Substitutions in an antibody Fv against a Kef-type potassium transport component

The target is the predicted NAD-binding component of a Kef-type K+ transport system from Pelotomaculum.

Target sequence: MALVSLKPASVAFVQTLIEERDINLNLEELSLSEKSPIVGKELRESRIREKFGVLVLAIKRGEESIINPEPVEKLMAGDLLIVCGTAENLTSLEKVAAGE

Starting Fv, numbered sequentially along each chain: VH: DVQLQESGPSLVKPSQTLSLTCSVTGDSITDGLWSWIRKFPGNRLEYMGYVLSEDSSDYNPSLKSRISITRDTSKNQYYLDLNSVTTEDTATYYCANDDFEYWGQGTLVTVSA VL: DIVLTQSPATLSVTPGNSVSLSCRASQSVYNIFHWYQQKSHESPRLLIKAASTRMSGIPSRFSGSGSGTDFTLSINSVETEDFGMYFCQQDYTFNQTFGGGTKLEIK

The two are predicted to dock like this:
Amino acid sequence: MALVSLKPASVAFVQTLIEERDINLNLEELSLSEKSPIVGKELRESRIREKFGVLVLAIKRGEESIINPEPVEKLMAGDLLIVCGTAENLTSLEKVAAGE
Amino acid sequence: DVQLQESGPSLVKPSQTLSLTCSVTGDSITDGLWSWIRKFPGNRLEYMGYVLSEDSSDYNPSLKSRISITRDTSKNQYYLDLNSVTTEDTATYYCANDDFEYWGQGTLVTVSA
Amino acid sequence: DIVLTQSPATLSVTPGNSVSLSCRASQSVYNIFHWYQQKSHESPRLLIKAASTRMSGIPSRFSGSGSGTDFTLSINSVETEDFGMYFCQQDYTFNQTFGGGTKLEIK
């Protein structure tokens, strides 16, 4: 079975949008701790966009990547969220992802 | 636009189950989180929990296991069941969407013998 | 649970004067914090989300400020339709909590 990884072109496109639009947005990776209250919830249930103003672009799960994850995708401990948002918004989400 | 309306009994006896219905119009409940909030005498608000699907809901820990929030997408309705009520459950009950931008009008439920 | 303490409990004001309502959280909620108005016999109305973002249709005399633990709702030049209850809410944790409310009443 082929491993699915985050495609480099998708990352480059998002970075180009940020640079060309002069948008104060960052692209980051956030790891989900077992202690995080969003582990075990569906992406739509986590309210990441509504609460934090952060867009989840992909989930890296072990050696697989889930690009443009479905709203029903369950978040798991050890997931690496590929996210886009302002530095302030990403900081608050990072605390939740770490279980702090 | 989106409208929510609570319905159910206004009087419930202690130890019984309080059952309420929220009817939603102007949007489908299928893809969202749908919540219940209550306001006690004295103006204290308490978030009760939400339903997302038949297998996914989450509740205020203070209500422990006596609460159940369920839905029926064919009727575009969702429900509150609160078991083993006491007089301390007397409150105005509101249904609301996940960001609390839309609220029902509220229904007063009195728990008394 | 995160406790929200609103002060004052009651605020008497003459229309045309300005007021500030305070809400303090027992621990940081960053800016994931909201203000509601509730008039007699009505449901709560979301005024300000994310500490400072005014909802569509809310008059510009309402403004919110603060982050972390200390938050303020300001009403410039209070109008007669502004009297009622004001509640703060933290939405940072799943177990969301509300403040006890501030009653804004005519002096």
């Amino acid at each position: 079975m082929a491993l699915v990884s985050l495609k480099p072109a998708s990352v480059a496109f998002v970075q180009t949008l940020i640079e060309e639009r002069d948008i104060n947005l960052n692209l980051e990776e956030l790891s989900l701790s077992e202690k995080s209250p969003i582990v075990g919830k569906e992406l739509r249930e986590s309210r990441i966009r509504e609460k934090f103003g952060v867009l989840v672009l992909a989930i890296k799960r072990g050696e697989e990547s889930i690009i443009n994850p479905e709203p029903v995708e369950k978040l798991m401990a050890g997931d690496l969220l590929i996210v886009c948002g302002t530095a302030e918004n990403l900081t608050s989400l990072e605390k939740v992802a770490a279980g702090e | 636009d989106v409208q929510l309306q609570e319905s159910g009994p206004s009087l419930v006896k202690p130890s019984q189950t309080l059952s309420l219905t929220c009817s939603v119009t102007g949007d489908s409940i299928t893809d969202g989180l749908w919540s219940w909030i209550r306001k006690f005498p004295g103006n204290r608000l308490e978030y009760m929990g939400y339903v997302l699907s038949e297998d996914s809901s989450d509740y205020n820990p203070s209500l422990k296991s006596r609460i159940s929030i369920t839905r029926d997408t064919s009727k575009n309705q969702y429900y509150l069941d609160l078991n083993s009520v006491t007089t301390e459950d007397t409150a105005t009950y509101y249904c609301a969407n996940d960001d609390f931008e839309y609220w029902g009008q509220g229904t007063l439920v009195t728990v008394s013998a | 649970d995160i406790v929200l303490t609103q002060s004052p409990a009651t605020l008497s004001v003459t229309p045309g004067n300005s007021v500030s309502l305070s809400c303090r959280a027992s621990q940081s909620v960053y800016n994931i914090f909201h203000w509601y108005q509730q008039k007699s016999h009505e449901s709560p109305r979301l005024l300000i989300k994310a500490a400072s973002t005014r909802m569509s249709g809310i008059p510009s005399r309402f403004s919110g400020s603060g982050s972390g633990t200390d938050f303020t709702l300001s009403i410039n030049s209070v109008e007669t339709e502004d009297f009622g209850m004001y509640f703060c809410q933290q939405d940072y944790t799943f177990n969301q909590t509300f403040g006890g409310g501030t009653k804004l009443e005519i002096k």

Every structure and outcome here reflects how a prediction model sees the interface, and none is a laboratory measurement.

The first variant combines heavy L33A and Y50L. Heavy L33 rests against target E45 and R47, while heavy Y50 hydrogen-bonds to target K41 and E45. The pair makes predicted binding far weaker. No reliable pose emerges, plausibly because alanine offers less packing surface and leucine cannot replace the tyrosine's hydrogen bonds. The starting Fv remains the template, meaning the best design so far.

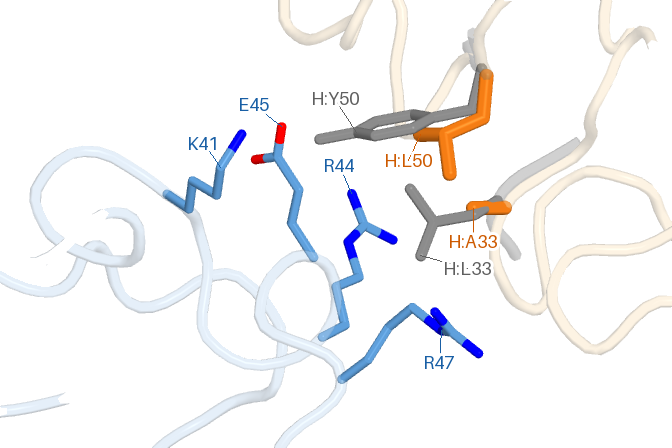
Heavy Y50L and L33A are overlaid on the template's pose near target K41, R44, E45 and R47, with old side chains gray, new ones orange and target residues blue. Each close-up shows one of several predicted models, with close polar atoms joined by dashes; only those that persist from model to model count as bonds in the text.

Next come heavy L52Q, light Y30F and light D91G. Heavy L52 lies against target R44 and E45, light Y30 against target S92 and K95, and light D91 makes a salt bridge to target R47 and a backbone hydrogen bond to target K51. This variant's modelled binding is much weaker than the template's. It cannot be placed confidently. Losing the acid beside target R47 is a reasonable suspect, though the three substitutions cannot be separated.

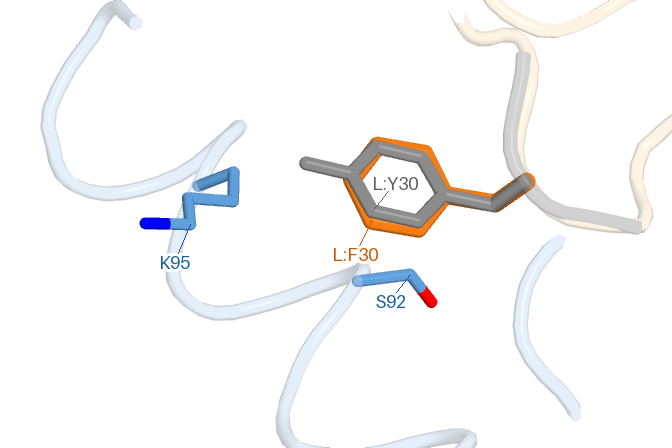
Light Y30F is overlaid on the template's pose beside target S92 and K95.

Heavy D58K reverses the charge of a residue that forms a salt bridge with target K41. Grafting it onto the template greatly loosens the predicted grip. The model finds no dependable arrangement, probably because an attractive pair becomes two repelling lysines.

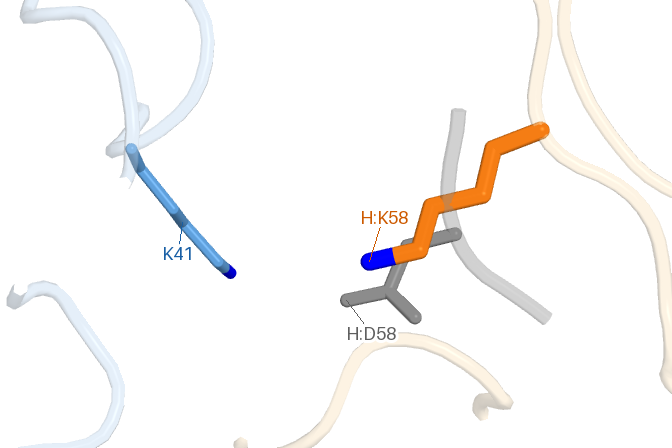
Heavy D58K is shown with target K41.

Heavy L52K arrives with light N31I and Y92F. Heavy L52 contacts target R44 and E45, and light N31 only grazes target E88 and N89. Light Y92 sits against target F52 and V96, with a backbone hydrogen bond to target K51. With these substitutions, the complex is expected to form far less readily. Its geometry is uncertain, but a lysine beside target R44 may be part of the trouble.

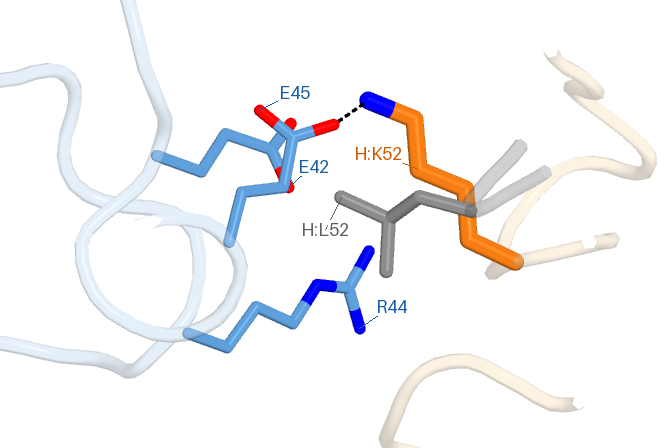
Heavy L52K is shown with target E42, R44 and E45.

Heavy L33R and light D91E alter two neighbors of target R47, the leucine that leans on it and the aspartate that pairs with its charge. By the model's reckoning, this variant is a much weaker binder than the template. There is no trustworthy pose to inspect. The new arginine could repel target R47, and the longer acid might fit poorly despite keeping its charge.

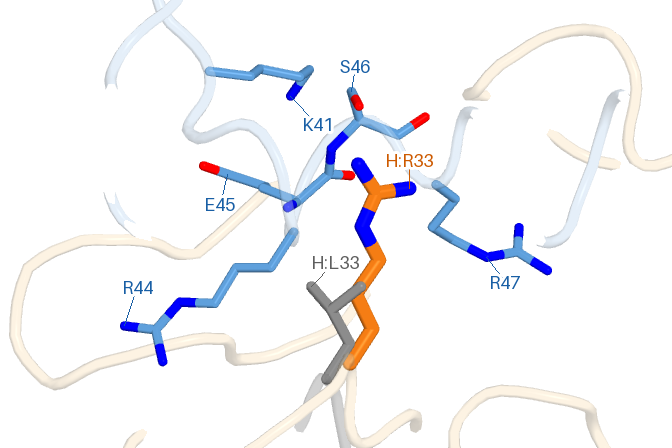
Heavy L33R is overlaid on the template's pose among target K41, R44, E45, S46 and R47.

Heavy D98E lengthens a CDR-H3 acid that makes a backbone hydrogen bond to target R47 and lies near the similarly charged target E50. The substitution makes predicted binding stronger. Heavy E98 loses that hydrogen bond and stays near target E50, so the contacts do not explain the gain. This variant becomes the template.

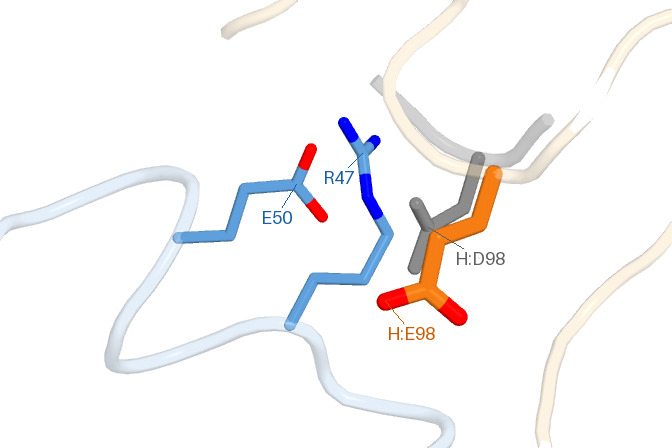
Heavy D98E is shown with target R47 and E50.

Heavy T30A, L52A and D99E follow. In the current template, heavy T30 brushes target R44, heavy L52 rests on target R44 and E45, and heavy D99 lies near target E50 without its original salt bridge to target R47. Computed binding for this variant is stronger than the template's. Both alanines make backbone hydrogen bonds to target R44, heavy E99 bridges to target R47 while lying against target E50, and heavy S56 gains a hydrogen bond to target E42. Smaller side chains may let the loops approach while the longer acid improves reach. All three are carried forward.

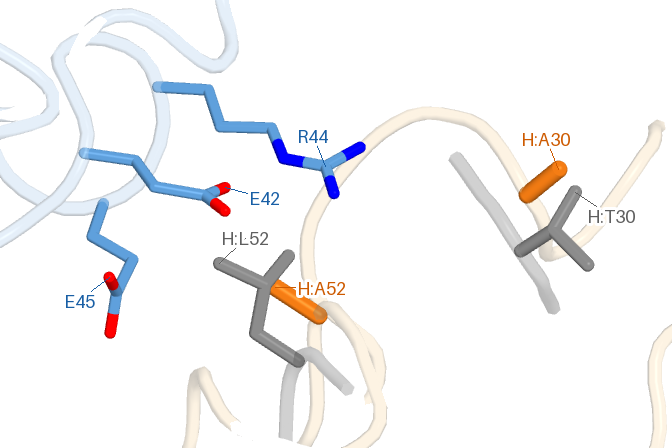
Heavy L52A and T30A are shown with target E42, R44 and E45.

Heavy G32Y and light I32R replace a glycine that skims target R44 and an isoleucine nestled against target K51 and F52. Adding them to the template sharply loosens its modelled hold. No convincing pose results. Arginine probably suits neither the neighboring lysine's charge nor the phenylalanine's nonpolar surface, and the tyrosine could crowd CDR-H1.

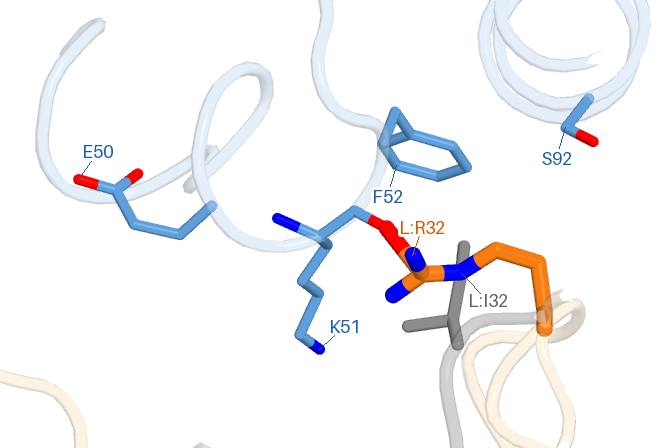
Light I32R is shown with target E50, K51, F52 and S92.

Another variant carries heavy S53D, heavy S56A and light K49D. Heavy S56 hydrogen-bonds to target E42 and E45, whereas heavy S53 hardly reaches target E42 and R44, and the framework residue light K49 just brushes target E50. With these changes, the complex is predicted to form less readily. Heavy D53 gains a salt bridge to target R44, heavy A56 merely rests on target E45, and light D49 has no lasting contact. Losing the hydroxyl at heavy 56 may outweigh the new charge pair.

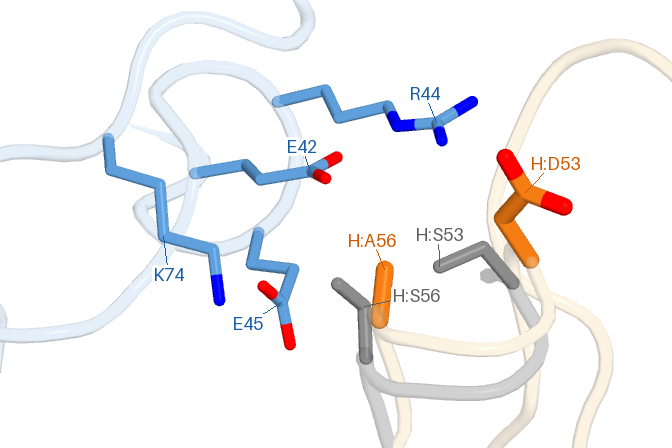
Heavy S56A and S53D are shown with target E42, R44, E45 and K74.

Heavy A30L and Y50D change the alanine with a backbone hydrogen bond to target R44 and the tyrosine bonded to target K41 and E45. The model rates this variant a far weaker binder than the template. It gives no firm placement. Aspartate is probably too short to stand in for tyrosine, and it brings negative charge toward target E45.

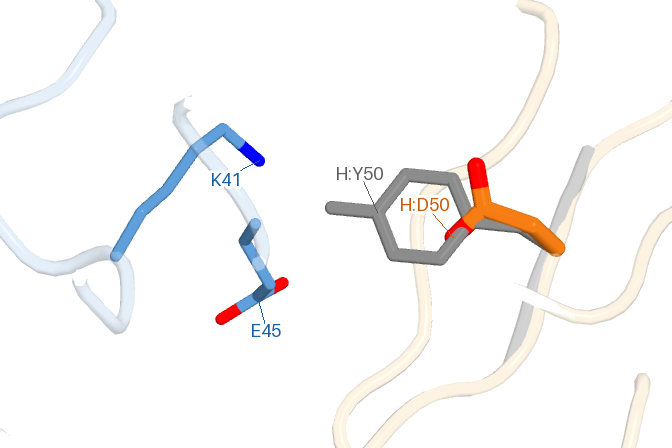
Heavy Y50D is overlaid on the template's pose near target K41 and E45.

Heavy S53Y and D58Y replace the serine at the fringe of target E42 and R44 and the aspartate paired with target K41. Together they make computed binding weaker. Heavy Y53 settles against target R44 and E45, and light Y92 gains a hydrogen bond to the backbone of target S92. However, heavy Y58 finds no steady partner, heavy S56 loses its bond to target E42, and heavy E98 stops packing against target R47. As with heavy D58K, the missing salt bridge is a likely contributor.

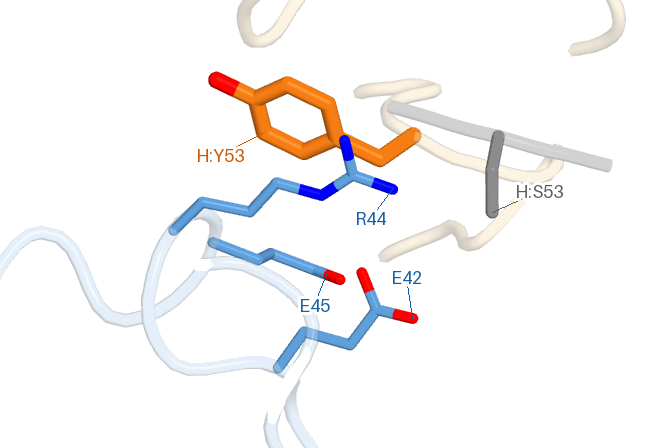
Heavy S53Y is shown with target E42, R44 and E45.

Heavy G32E and D55E affect residues in only glancing contact with target R44 and K74, respectively. This variant's predicted binding is stronger than that of the template. Neither glutamate touches the target consistently, although heavy E98 is no longer close to target E50. An indirect easing of repulsion is possible, but no direct contact accounts for the result. Both substitutions join the template.

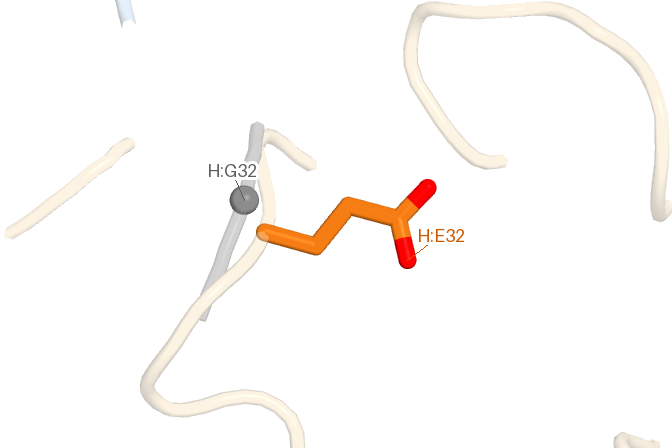
Heavy G32E is shown with no target residue near enough to draw.

Heavy E98Y replaces a glutamate that by now both packs against target R47 and forms a salt bridge with it. Grafting it onto the template loosens the predicted grip. Tyrosine keeps the packing but loses the bridge, which suggests that charge matters here beyond simple contact.

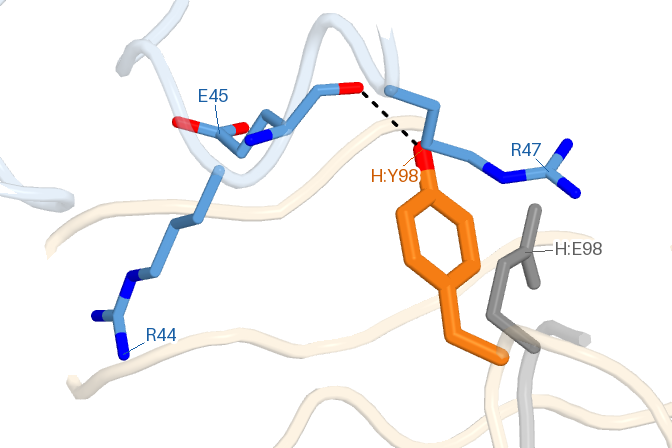
Heavy E98Y is shown with target R44, E45 and R47.

Heavy Y50R and light I32F swap out the hydrogen-bonding partner of target K41 and E45 and the isoleucine against target K51 and F52. If the Fv takes both, the complex is expected to form much less readily. The model cannot settle on a pose. Arginine may be repelled by target K41, and phenylalanine may be too bulky for the isoleucine's place.

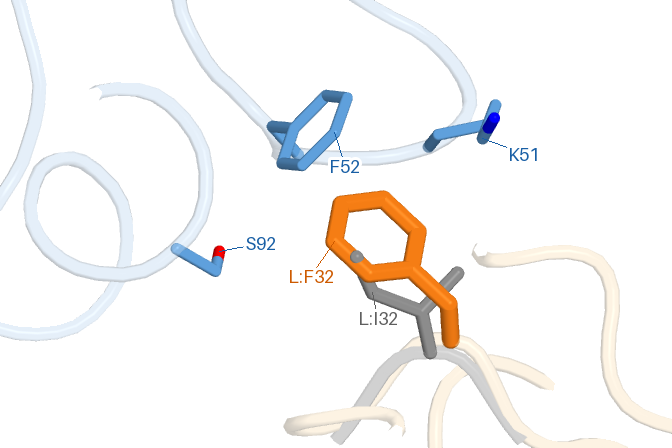
Light I32F is overlaid on the template's pose beside target K51, F52 and S92.

Light Y92D replaces the CDR-L3 tyrosine that covers target F52 and V96 and makes a backbone hydrogen bond to target K51. By the model's estimate, this variant binds far more weakly than the template. The aspartate only grazes target K51, and renewed contact between light Y30 and target K95 does not compensate. A small charged side chain is probably a poor cover for this hydrophobic patch.

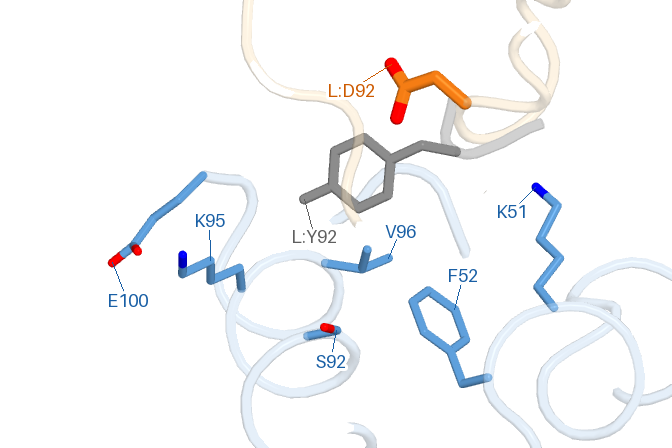
Light Y92D is shown with target K51, F52, S92, K95, V96 and E100.

Heavy D31N, heavy E99P and light Y30E come together. Heavy D31 now scarcely meets target R44, heavy E99 bridges to target R47 and lies against target E50, and light Y30 rests on target S92. The combination makes modelled binding weaker. Light E30 gains a hydrogen bond to target S92 and a salt bridge to target K95, but heavy N31 has no stable contact and heavy P99 keeps only the packing against target E50. Light Y92 also loses its bond to target K51 and its contact with target F52. These central losses may outweigh the gains at the edge.

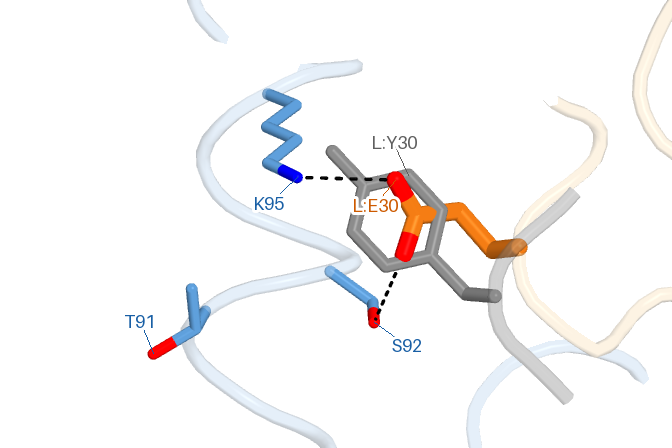
Light Y30E is shown with target T91, S92 and K95.

The best design overall carries heavy T30A, G32E, L52A, D55E, D98E and D99E with an unchanged light chain. It has a confidently modelled interface and is predicted to bind far better than the starting Fv.

Final sequence: VH: DVQLQESGPSLVKPSQTLSLTCSVTGDSIADELWSWIRKFPGNRLEYMGYVASEESSDYNPSLKSRISITRDTSKNQYYLDLNSVTTEDTATYYCANEEFEYWGQGTLVTVSA VL: DIVLTQSPATLSVTPGNSVSLSCRASQSVYNIFHWYQQKSHESPRLLIKAASTRMSGIPSRFSGSGSGTDFTLSINSVETEDFGMYFCQQDYTFNQTFGGGTKLEIK

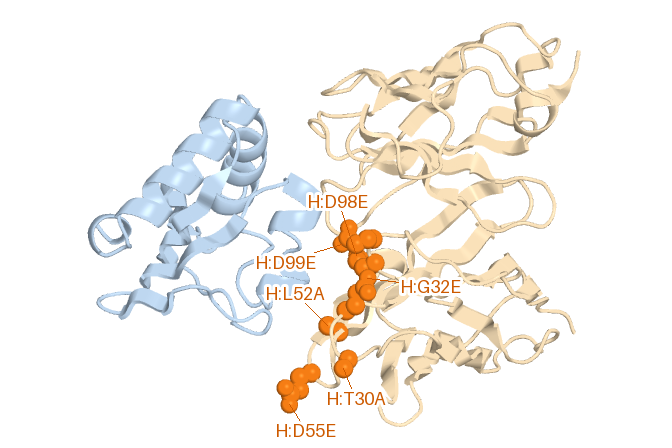
The whole final complex shows the target in pale blue and the Fv in pale orange, with side chains that differ from the start as orange spheres.

The predictions favor acids facing the target's basic residues: heavy D58 for target K41, and heavy E98, heavy E99 and light D91 around target R47. At heavy 98, single substitutions put glutamate ahead of both aspartate and tyrosine. Along target K41 to E45, the favored arrangement has hydrogen-bonding hydroxyls at heavy Y50 and S56, nonpolar packing from heavy L33, and small residues at heavy 30 and 52, though these positions are only tested in combinations. Against target K51, F52 and V96, it keeps aliphatic light I32 and aromatic light Y92.

The predictions argue against putting positive charge beside target K41, R44, R47 or K51, replacing the ring at light 92 with a small acid, or giving up established salt bridges and hydrogen bonds for new contacts at the rim.